# Fitting a nanobody to a DUF1858 domain

A phenylalanine sits in a helix of the target, a DUF1858 domain-containing protein, just past a loop of prolines and cysteines. Around it lie a second phenylalanine, a methionine, a tyrosine and two glutamates. Our binder is a 125-residue nanobody that meets this patch with all three CDR loops and some framework.

Target: MPKITKDTTLAEILKYSEAEKILAKYNLPCLGCPFAKFEMENLKIGEVCKMYNIDLKNLLKELNKIYSK

Starting nanobody: QVQLVESGGGSVQAGGSLRLSCAASGTTDGIVHLGWFRQAPGKEREGVAALRLDLDRTYYADSVKGRFTVSLDNAKNTVYLQMNSLKPEDTALYYCAAYQLLRNPGGRLEETDYWGQGTQVTVSA

Here is the predicted structure of the unmutated complex.
């Protein structure tokens, strides 16, 4: 699988069900809100972390562990 | 609390236009998304067009791009959906929706969804 970076879209990350649990652990909002589909198709994980003051470095580290296989 | 009231629905022939309005009132701080959804009989509700207010971005479903325009009049707290080149498949109940995200005193984010009652759009062949 490709390496996940700050420029990876939420849609690409969420192809893997384990990623949703990791994103919820980091308190990403609107994962299940009515606008979630628009958000997933249009936002990059780096933008999301900046908007909500989420620890991007550790989040990418955790995500890349599950996608390296 | 946020209240959303839609208006402007009706019947038109294919190729026609309608403009929907959604007036928002109440405690509107923290609204991040404001937009339009629709549901035709026997189908799932789908997103049509939305504003991401803090990023000044608009989103559209592929099926309406180039035909529909979403916009906001901040002075009136009103979001509009201009629908041009209407097709019979646009027939649906159209809902205004808002997503509010507020930080509570404990530092946690509270998410609240608001929906209007819906306004019917019917497009005849």
């Amino acid at each position: 699988m490709p390496k996940i970076t700050k420029d990876t879209t939420l849609a690409e990350i969420l192809k893997y069900s384990e990623a949703e649990k990791i994103l919820a652990k980091y308190n990403l909002p609107c994962l299940g809100c009515p606008f979630a589909k628009f958000e997933m198709e249009n936002l990059k994980i780096g933008e999301v972390c900046k908007m909500y003051n989420i620890d991007l470095k550790n989040l990418l580290k955790e995500l890349n562990k599950i996608y390296s296989k | 609390q946020v209240q959303l009231v839609e208006s402007g629905g009706g019947s038109v022939q294919a190729g026609g236009s309608l403009r929907l309005s959604c007036a928002a009132s109440g405690t509107t701080d923290g609204i991040v998304h404001l937009g339009w959804f629709r549901q035709a009989p026997g189908k799932e509700r789908e997103g049509v067009a939305a504003l991401r207010l803090d990023l000044d971005r608009t989103y559209y479903a592929d099926s309406v791009k180039g035909r529909f325009t979403v916009s906001l009049d901040n002075a009136k707290n009103t979001v509009y959906l201009q629908m041009n080149s209407l097709k019979p498949e646009d027939t649906a109940l159209y809902y205004c929706a808002a997503y509010q995200l507020l930080r509570n005193p404990g530092g946690r984010l509270e998410e609240t969804d608001y929906w209007g009652q819906g306004t019917q759009v019917t497009v005849s062949a």

Every structure and binding outcome here comes from prediction, and none from experiment. Numbering is sequential along each chain. Each candidate is built on, and compared with, the best design so far: the baseline.

## Arginine in place of Tyr99

The binder's Tyr99, in CDR3, lies against the target's Cys30, Cys33 and Phe35 and hydrogen-bonds to the Cys30 backbone. Once arginine is introduced, the nanobody becomes a weaker predicted binder.

Arginine reaches the same residues without the hydrogen bond, and the binder's Leu101 leaves the target's Pro29. A flexible, charged side chain probably suits this nonpolar patch less than a ring does.

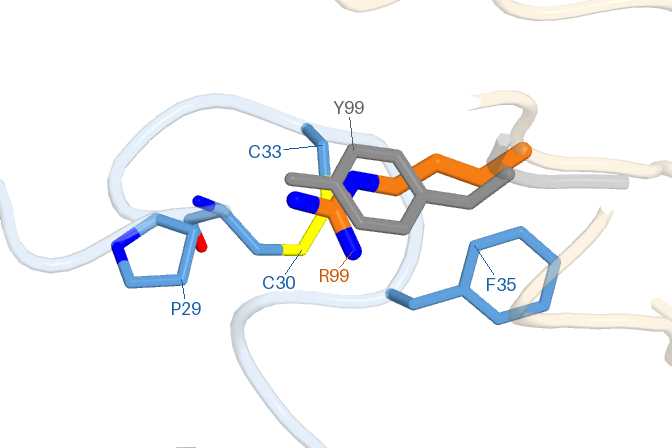
Arginine (orange) in place of Tyr99 (gray), with the target's Pro29, Cys30, Cys33 and Phe35 in blue. Throughout, dashed lines are the polar contacts of just the one model drawn; only those that persist from model to model count as bonds in the text.

## Serine in place of Gly35, methionine in place of Tyr59

The binder's Gly35, in CDR1, only grazes the target's Phe35. Tyr59, in CDR2, rests on the target's Phe38 and Asn42 and hydrogen-bonds to Glu39. With both substitutions, the binder appears in the model to bind far less tightly.

No reliable pose emerges. Crowding at position 35 or losing the tyrosine could be responsible.

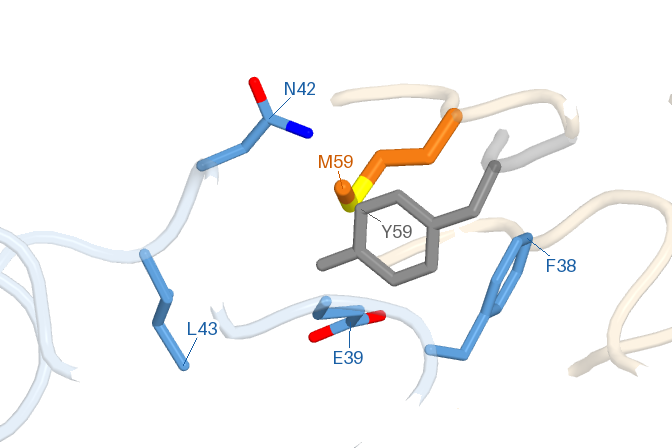
Methionine in place of Tyr59, near the target's Phe38, Glu39, Asn42 and Leu43.

## Isoleucine in place of Asp113

Asp113, in CDR3, touches the target's Pro34. With isoleucine there, predicted affinity comes out about level.

The proline contact persists, apparently indifferent to whether the side chain is charged or greasy. The baseline keeps aspartate.

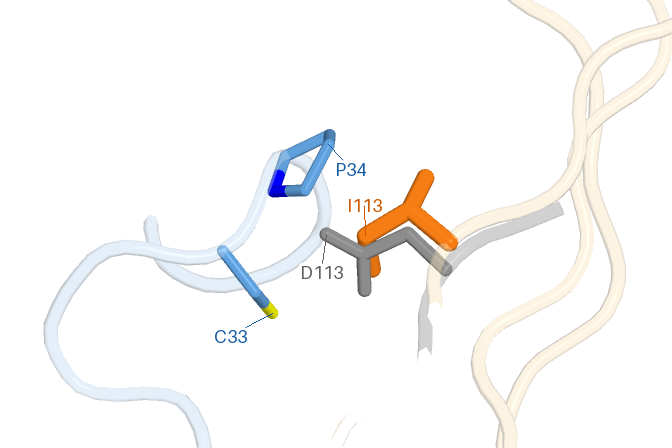
Isoleucine in place of Asp113, beside the target's Cys33 and Pro34.

## Glutamate in place of Ala98

Ala98, also in CDR3, makes only glancing contact with the target's Phe35. The glutamate candidate roughly retains the baseline's predicted affinity.

Glutamate is just as peripheral, and the binder's Tyr59 loses its hydrogen bond to the target's Glu39 at no evident cost. Alanine stays.

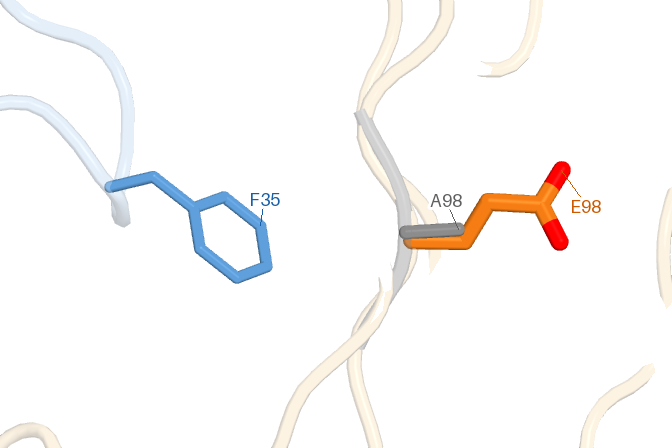
Glutamate in place of Ala98, near the target's Phe35.

## Valine in place of Thr112

Thr112, in CDR3, has no lasting contact with the target. Upon substitution with valine, the complex is predicted to form about as readily.

The similarly shaped valine also stays clear of the target, which likely explains the result. It is not kept.

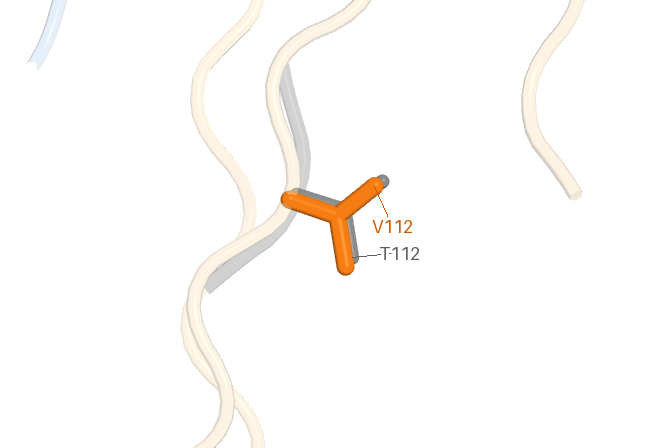
Valine in place of Thr112, with no target residue close enough to draw.

## Phenylalanine in place of Tyr99, valine in place of Thr112

This candidate removes the hydroxyl from Tyr99, the binder's link to the target's Cys30 backbone, and repeats the valine at the noncontacting position 112. Introducing both is expected to leave binding essentially intact.

Phenylalanine still covers the target's Cys30, Cys33 and Phe35, while the hydrogen bonds from the binder's positions 99 and 59 disappear. Since valine alone was neutral, the ring at 99 seems to matter more than its hydroxyl. The baseline stands.

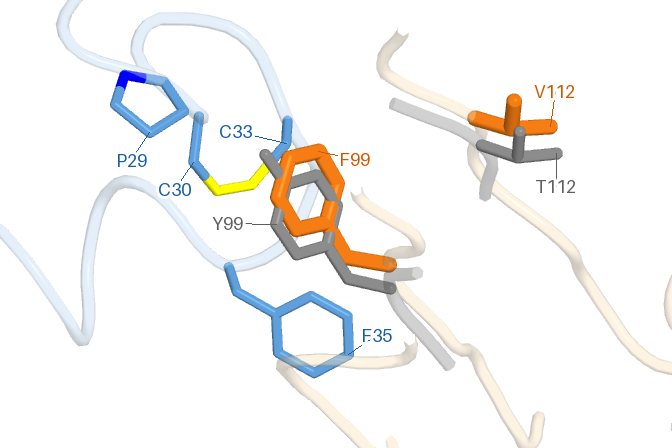
Phenylalanine in place of Tyr99 and valine in place of Thr112, with the target's Pro29, Cys30, Cys33 and Phe35.

## Leucine in place of Gly35

The binder's Gly35, at the edge of the target's Phe35, now changes alone. Once leucine is introduced, the nanobody becomes a far weaker predicted binder.

The model finds no convincing pose. Glycine may leave room that the target's ring needs, which would also fit the earlier serine candidate.

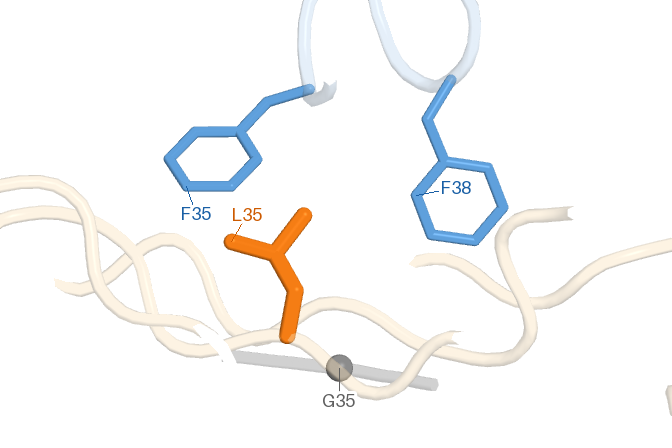
Leucine in place of Gly35, near the target's Phe35 and Phe38.

## Asparagine in place of Arg52

Arg52, in CDR2, forms a salt bridge with the target's Glu39, presses against Glu39 and Met51, and hydrogen-bonds to Tyr52. With asparagine, the binder appears to bind more tightly in the prediction.

Asparagine keeps only the Met51 contact, and the binder's Tyr59 loses its hydrogen bond to the target's Glu39. The contacts don't explain the gain, though a shorter side chain may be easier to accommodate. This candidate becomes the baseline.

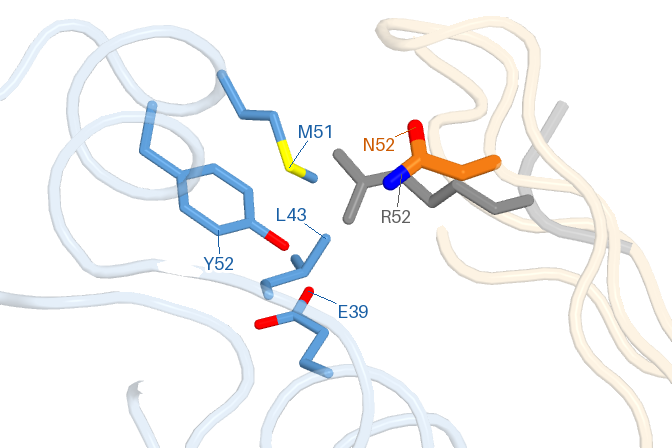
Asparagine in place of Arg52, among the target's Glu39, Leu43, Met51 and Tyr52.

## Arginine in place of Val32

Val32, in CDR1, brushes the target's Met51 and Tyr52. With arginine there, predicted affinity goes down.

Arginine finds no stable partner. The binder's Asn52 trades the target's Met51 for a hydrogen bond to Glu39, and the binder's Asp54 takes over on Met51. Valine may help position the loops, but the contacts give no clear cause.

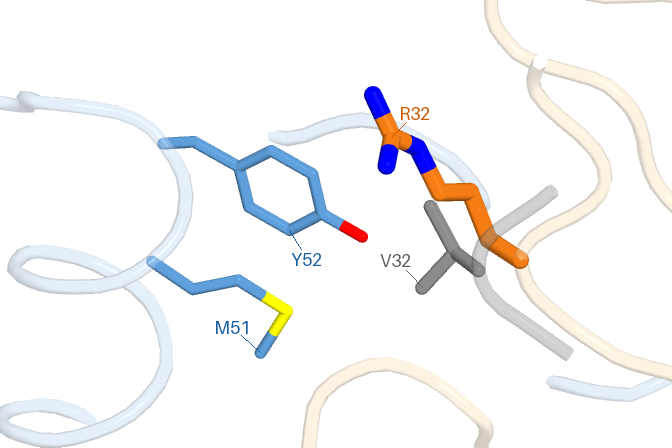
Arginine in place of Val32, near the target's Met51 and Tyr52.

## Phenylalanine in place of Leu55, tyrosine in place of Leu101

Leu55, in CDR2, touches only the target's Met51, while Leu101, in CDR3, rests on its Pro29 and Tyr52. Together, the substitutions improve predicted affinity over the baseline.

Phe55 spreads across the target's Leu43, Glu47, Val48, Met51 and Tyr52. Tyr101 keeps leucine's contacts and adds a hydrogen bond to the target's Asn27 backbone. Among other shifts, the binder's His33 reaches the target's Cys30, and Asn52 bonds to the target's Glu39. The rings plausibly cover this largely nonpolar surface better, though neither can claim the credit alone. Both carry forward.

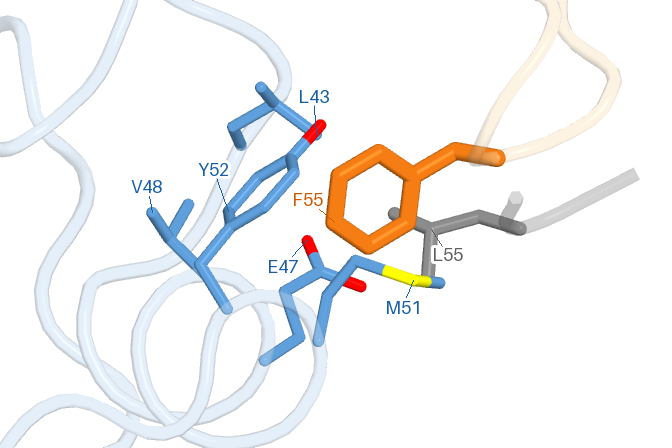
Phenylalanine in place of Leu55, with the target's Leu43, Glu47, Val48, Met51 and Tyr52.

## Arginine in place of Tyr99, alanine in place of Gly107

The binder's Tyr99 now touches the target's Pro29 as well as Cys30, Cys33 and Phe35. Gly107, in CDR3, skims the target's Asn27. Upon both substitutions, the complex is predicted to form far less readily.

Arginine holds only Cys33 and Phe35, and alanine makes no lasting contact. The binder's Tyr101 and Leu109 both let go of the target's Asn27, with Leu109 moving to Pro29. Arginine was already costly alone, and alanine may add strain to the loop.

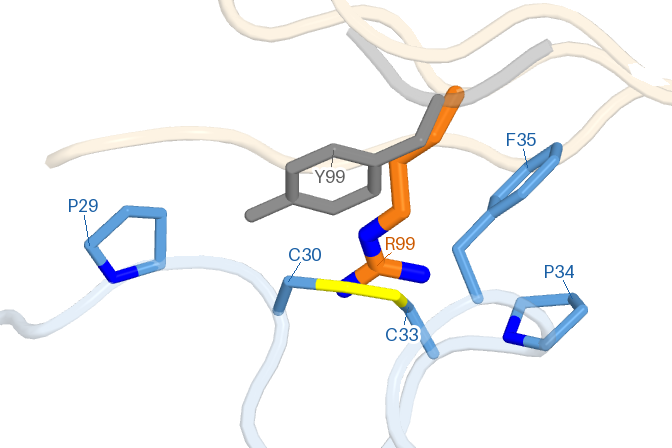
Arginine in place of Tyr99, with the target's Pro29, Cys30, Cys33, Pro34 and Phe35.

## Proline in place of Tyr59, leucine in place of Ala98

The binder's Tyr59 lies along the target's Phe38, Glu39 and Asn42, hydrogen-bonding to Glu39, while Ala98 hardly reaches the target's Phe35. Introducing the pair is expected to lower binding sharply.

No trustworthy pose results. Proline removes the ring and could distort the strand. Position 98 tolerated glutamate, so proline is the likelier cause, although leucine is not cleared.

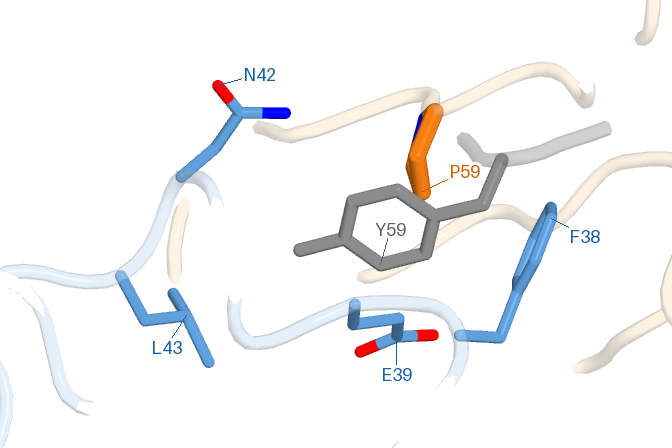
Proline in place of Tyr59, near the target's Phe38, Glu39, Asn42 and Leu43.

## Histidine in place of Tyr99, leucine in place of Tyr101

These two binder tyrosines share the target's Pro29 and hydrogen-bond to its backbone, Tyr99 at Cys30 and Tyr101 at Asn27. Once both are replaced, the nanobody becomes a weaker predicted binder.

Both bonds vanish. Histidine keeps the target's Cys30, Cys33 and Phe35 but not Pro29, while leucine keeps Pro29 and Tyr52. The smaller, more polar ring at 99 or the shorter reach at 101 could account for the decline.

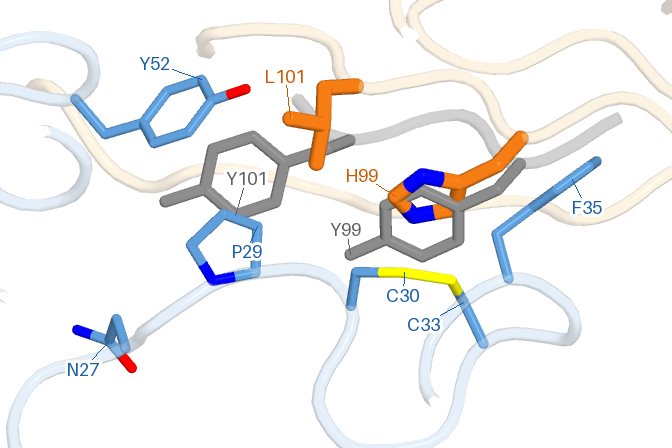
Histidine in place of Tyr99 and leucine in place of Tyr101, with the target's Asn27, Pro29, Cys30, Cys33, Phe35 and Tyr52.

## Asparagine in place of Tyr101

The binder's Tyr101, which spans the target's Asn27, Pro29 and Tyr52, now changes alone. With asparagine, the binder appears in the model to bind less tightly.

Asparagine scarcely reaches Pro29 and misses the other two. It is probably too short and polar to bridge them, so tyrosine stays.

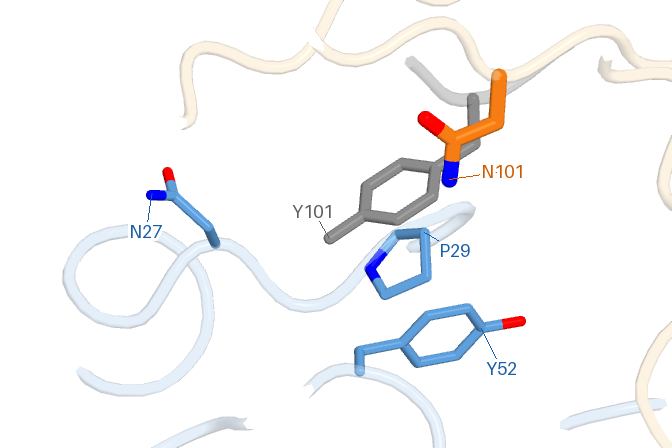
Asparagine in place of Tyr101, near the target's Asn27, Pro29 and Tyr52.

## Phenylalanine in place of Asp29, leucine in place of His33

Both positions are in CDR1. Asp29 has no regular contact with the target, whereas His33 sits against its Cys30, Phe35 and Glu39 and hydrogen-bonds to Glu39. For this pair, predicted affinity goes up.

Leucine keeps all three neighbors without the hydrogen bond, and Phe29 stays off the interface. A nonpolar side chain may fit better beside the target's Phe35, but an indirect effect of Phe29 remains possible. Both enter the baseline.

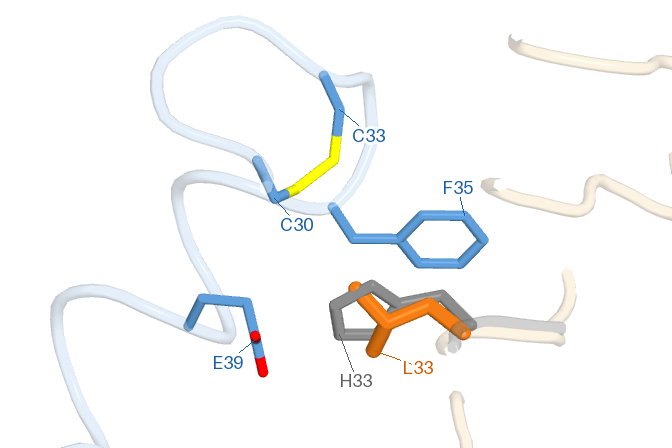
Leucine in place of His33, with the target's Cys30, Cys33, Phe35 and Glu39.

## Glycine in place of Leu33, leucine in place of Phe55

The binder's Leu33 meets the target's Cys30, Phe35 and Glu39, and Phe55 covers the patch around the target's Met51. Together, the substitutions leave predicted affinity greatly diminished.

The model cannot place the binder with confidence. Earlier designs docked with Leu55, so the gap left by glycine is the stronger suspect, though both changes remove nonpolar surface. Neither is kept.

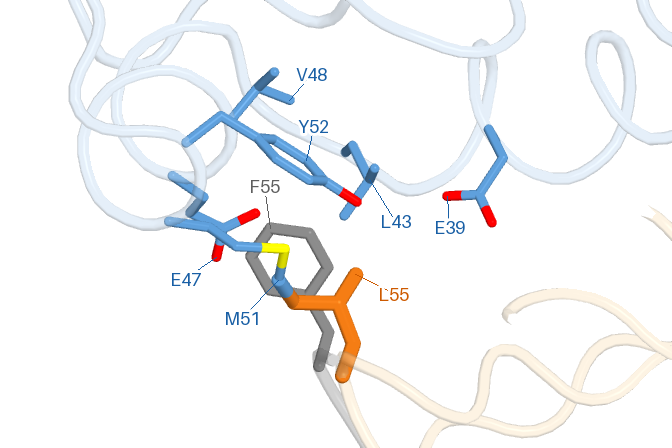
Leucine in place of Phe55, with the target's Glu39, Leu43, Glu47, Val48, Met51 and Tyr52.

## The final design

The best design carries Phe29, Leu33, Asn52, Phe55 and Tyr101. It is predicted to bind far better than the starting nanobody, with a confidently modelled interface.

Final nanobody: QVQLVESGGGSVQAGGSLRLSCAASGTTFGIVLLGWFRQAPGKEREGVAALNLDFDRTYYADSVKGRFTVSLDNAKNTVYLQMNSLKPEDTALYYCAAYQYLRNPGGRLEETDYWGQGTQVTVSA

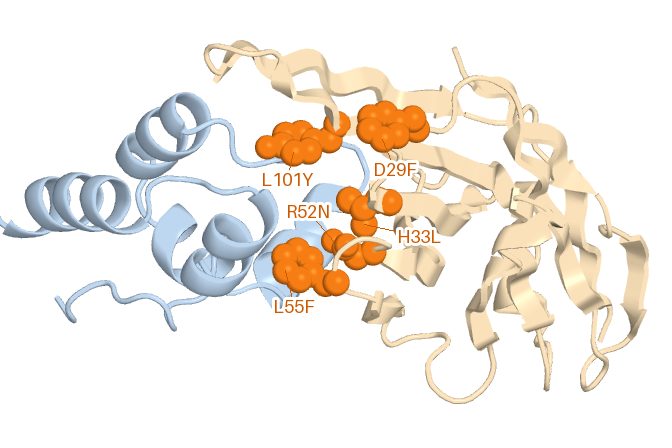
The final complex, with the target pale blue, the binder pale orange and the changed side chains as orange spheres.

## What this target wants

The predictions favor nonpolar cover for the target's Phe35, supplied by the binder's Leu33, Phe37, Ala50, Ala97 and Tyr99, with glycine kept at binder position 35. Position 99 does best with tyrosine or phenylalanine. The framework's Phe37 and Trp115 cover the target's Pro34.

Aromatic rings are favored around this center: Phe55 on the target's Met51 patch, Tyr101 across its Asn27, Pro29 and Tyr52, and Tyr59 along its Phe38, Glu39 and Asn42. Support for Phe55, Tyr59 and Leu33 comes only from paired substitutions. Near the target's Glu39, a short, neutral asparagine at binder position 52 is preferred to arginine, while the binder's Arg57 keeps its untested salt bridge to the target's Glu47.

The predictions argue against arginine at binder positions 32 and 99, bulk at 35, asparagine at 101 and, less certainly, proline at 59 or glycine at 33. The single substitutions tried at 98, 112 and 113 make little difference.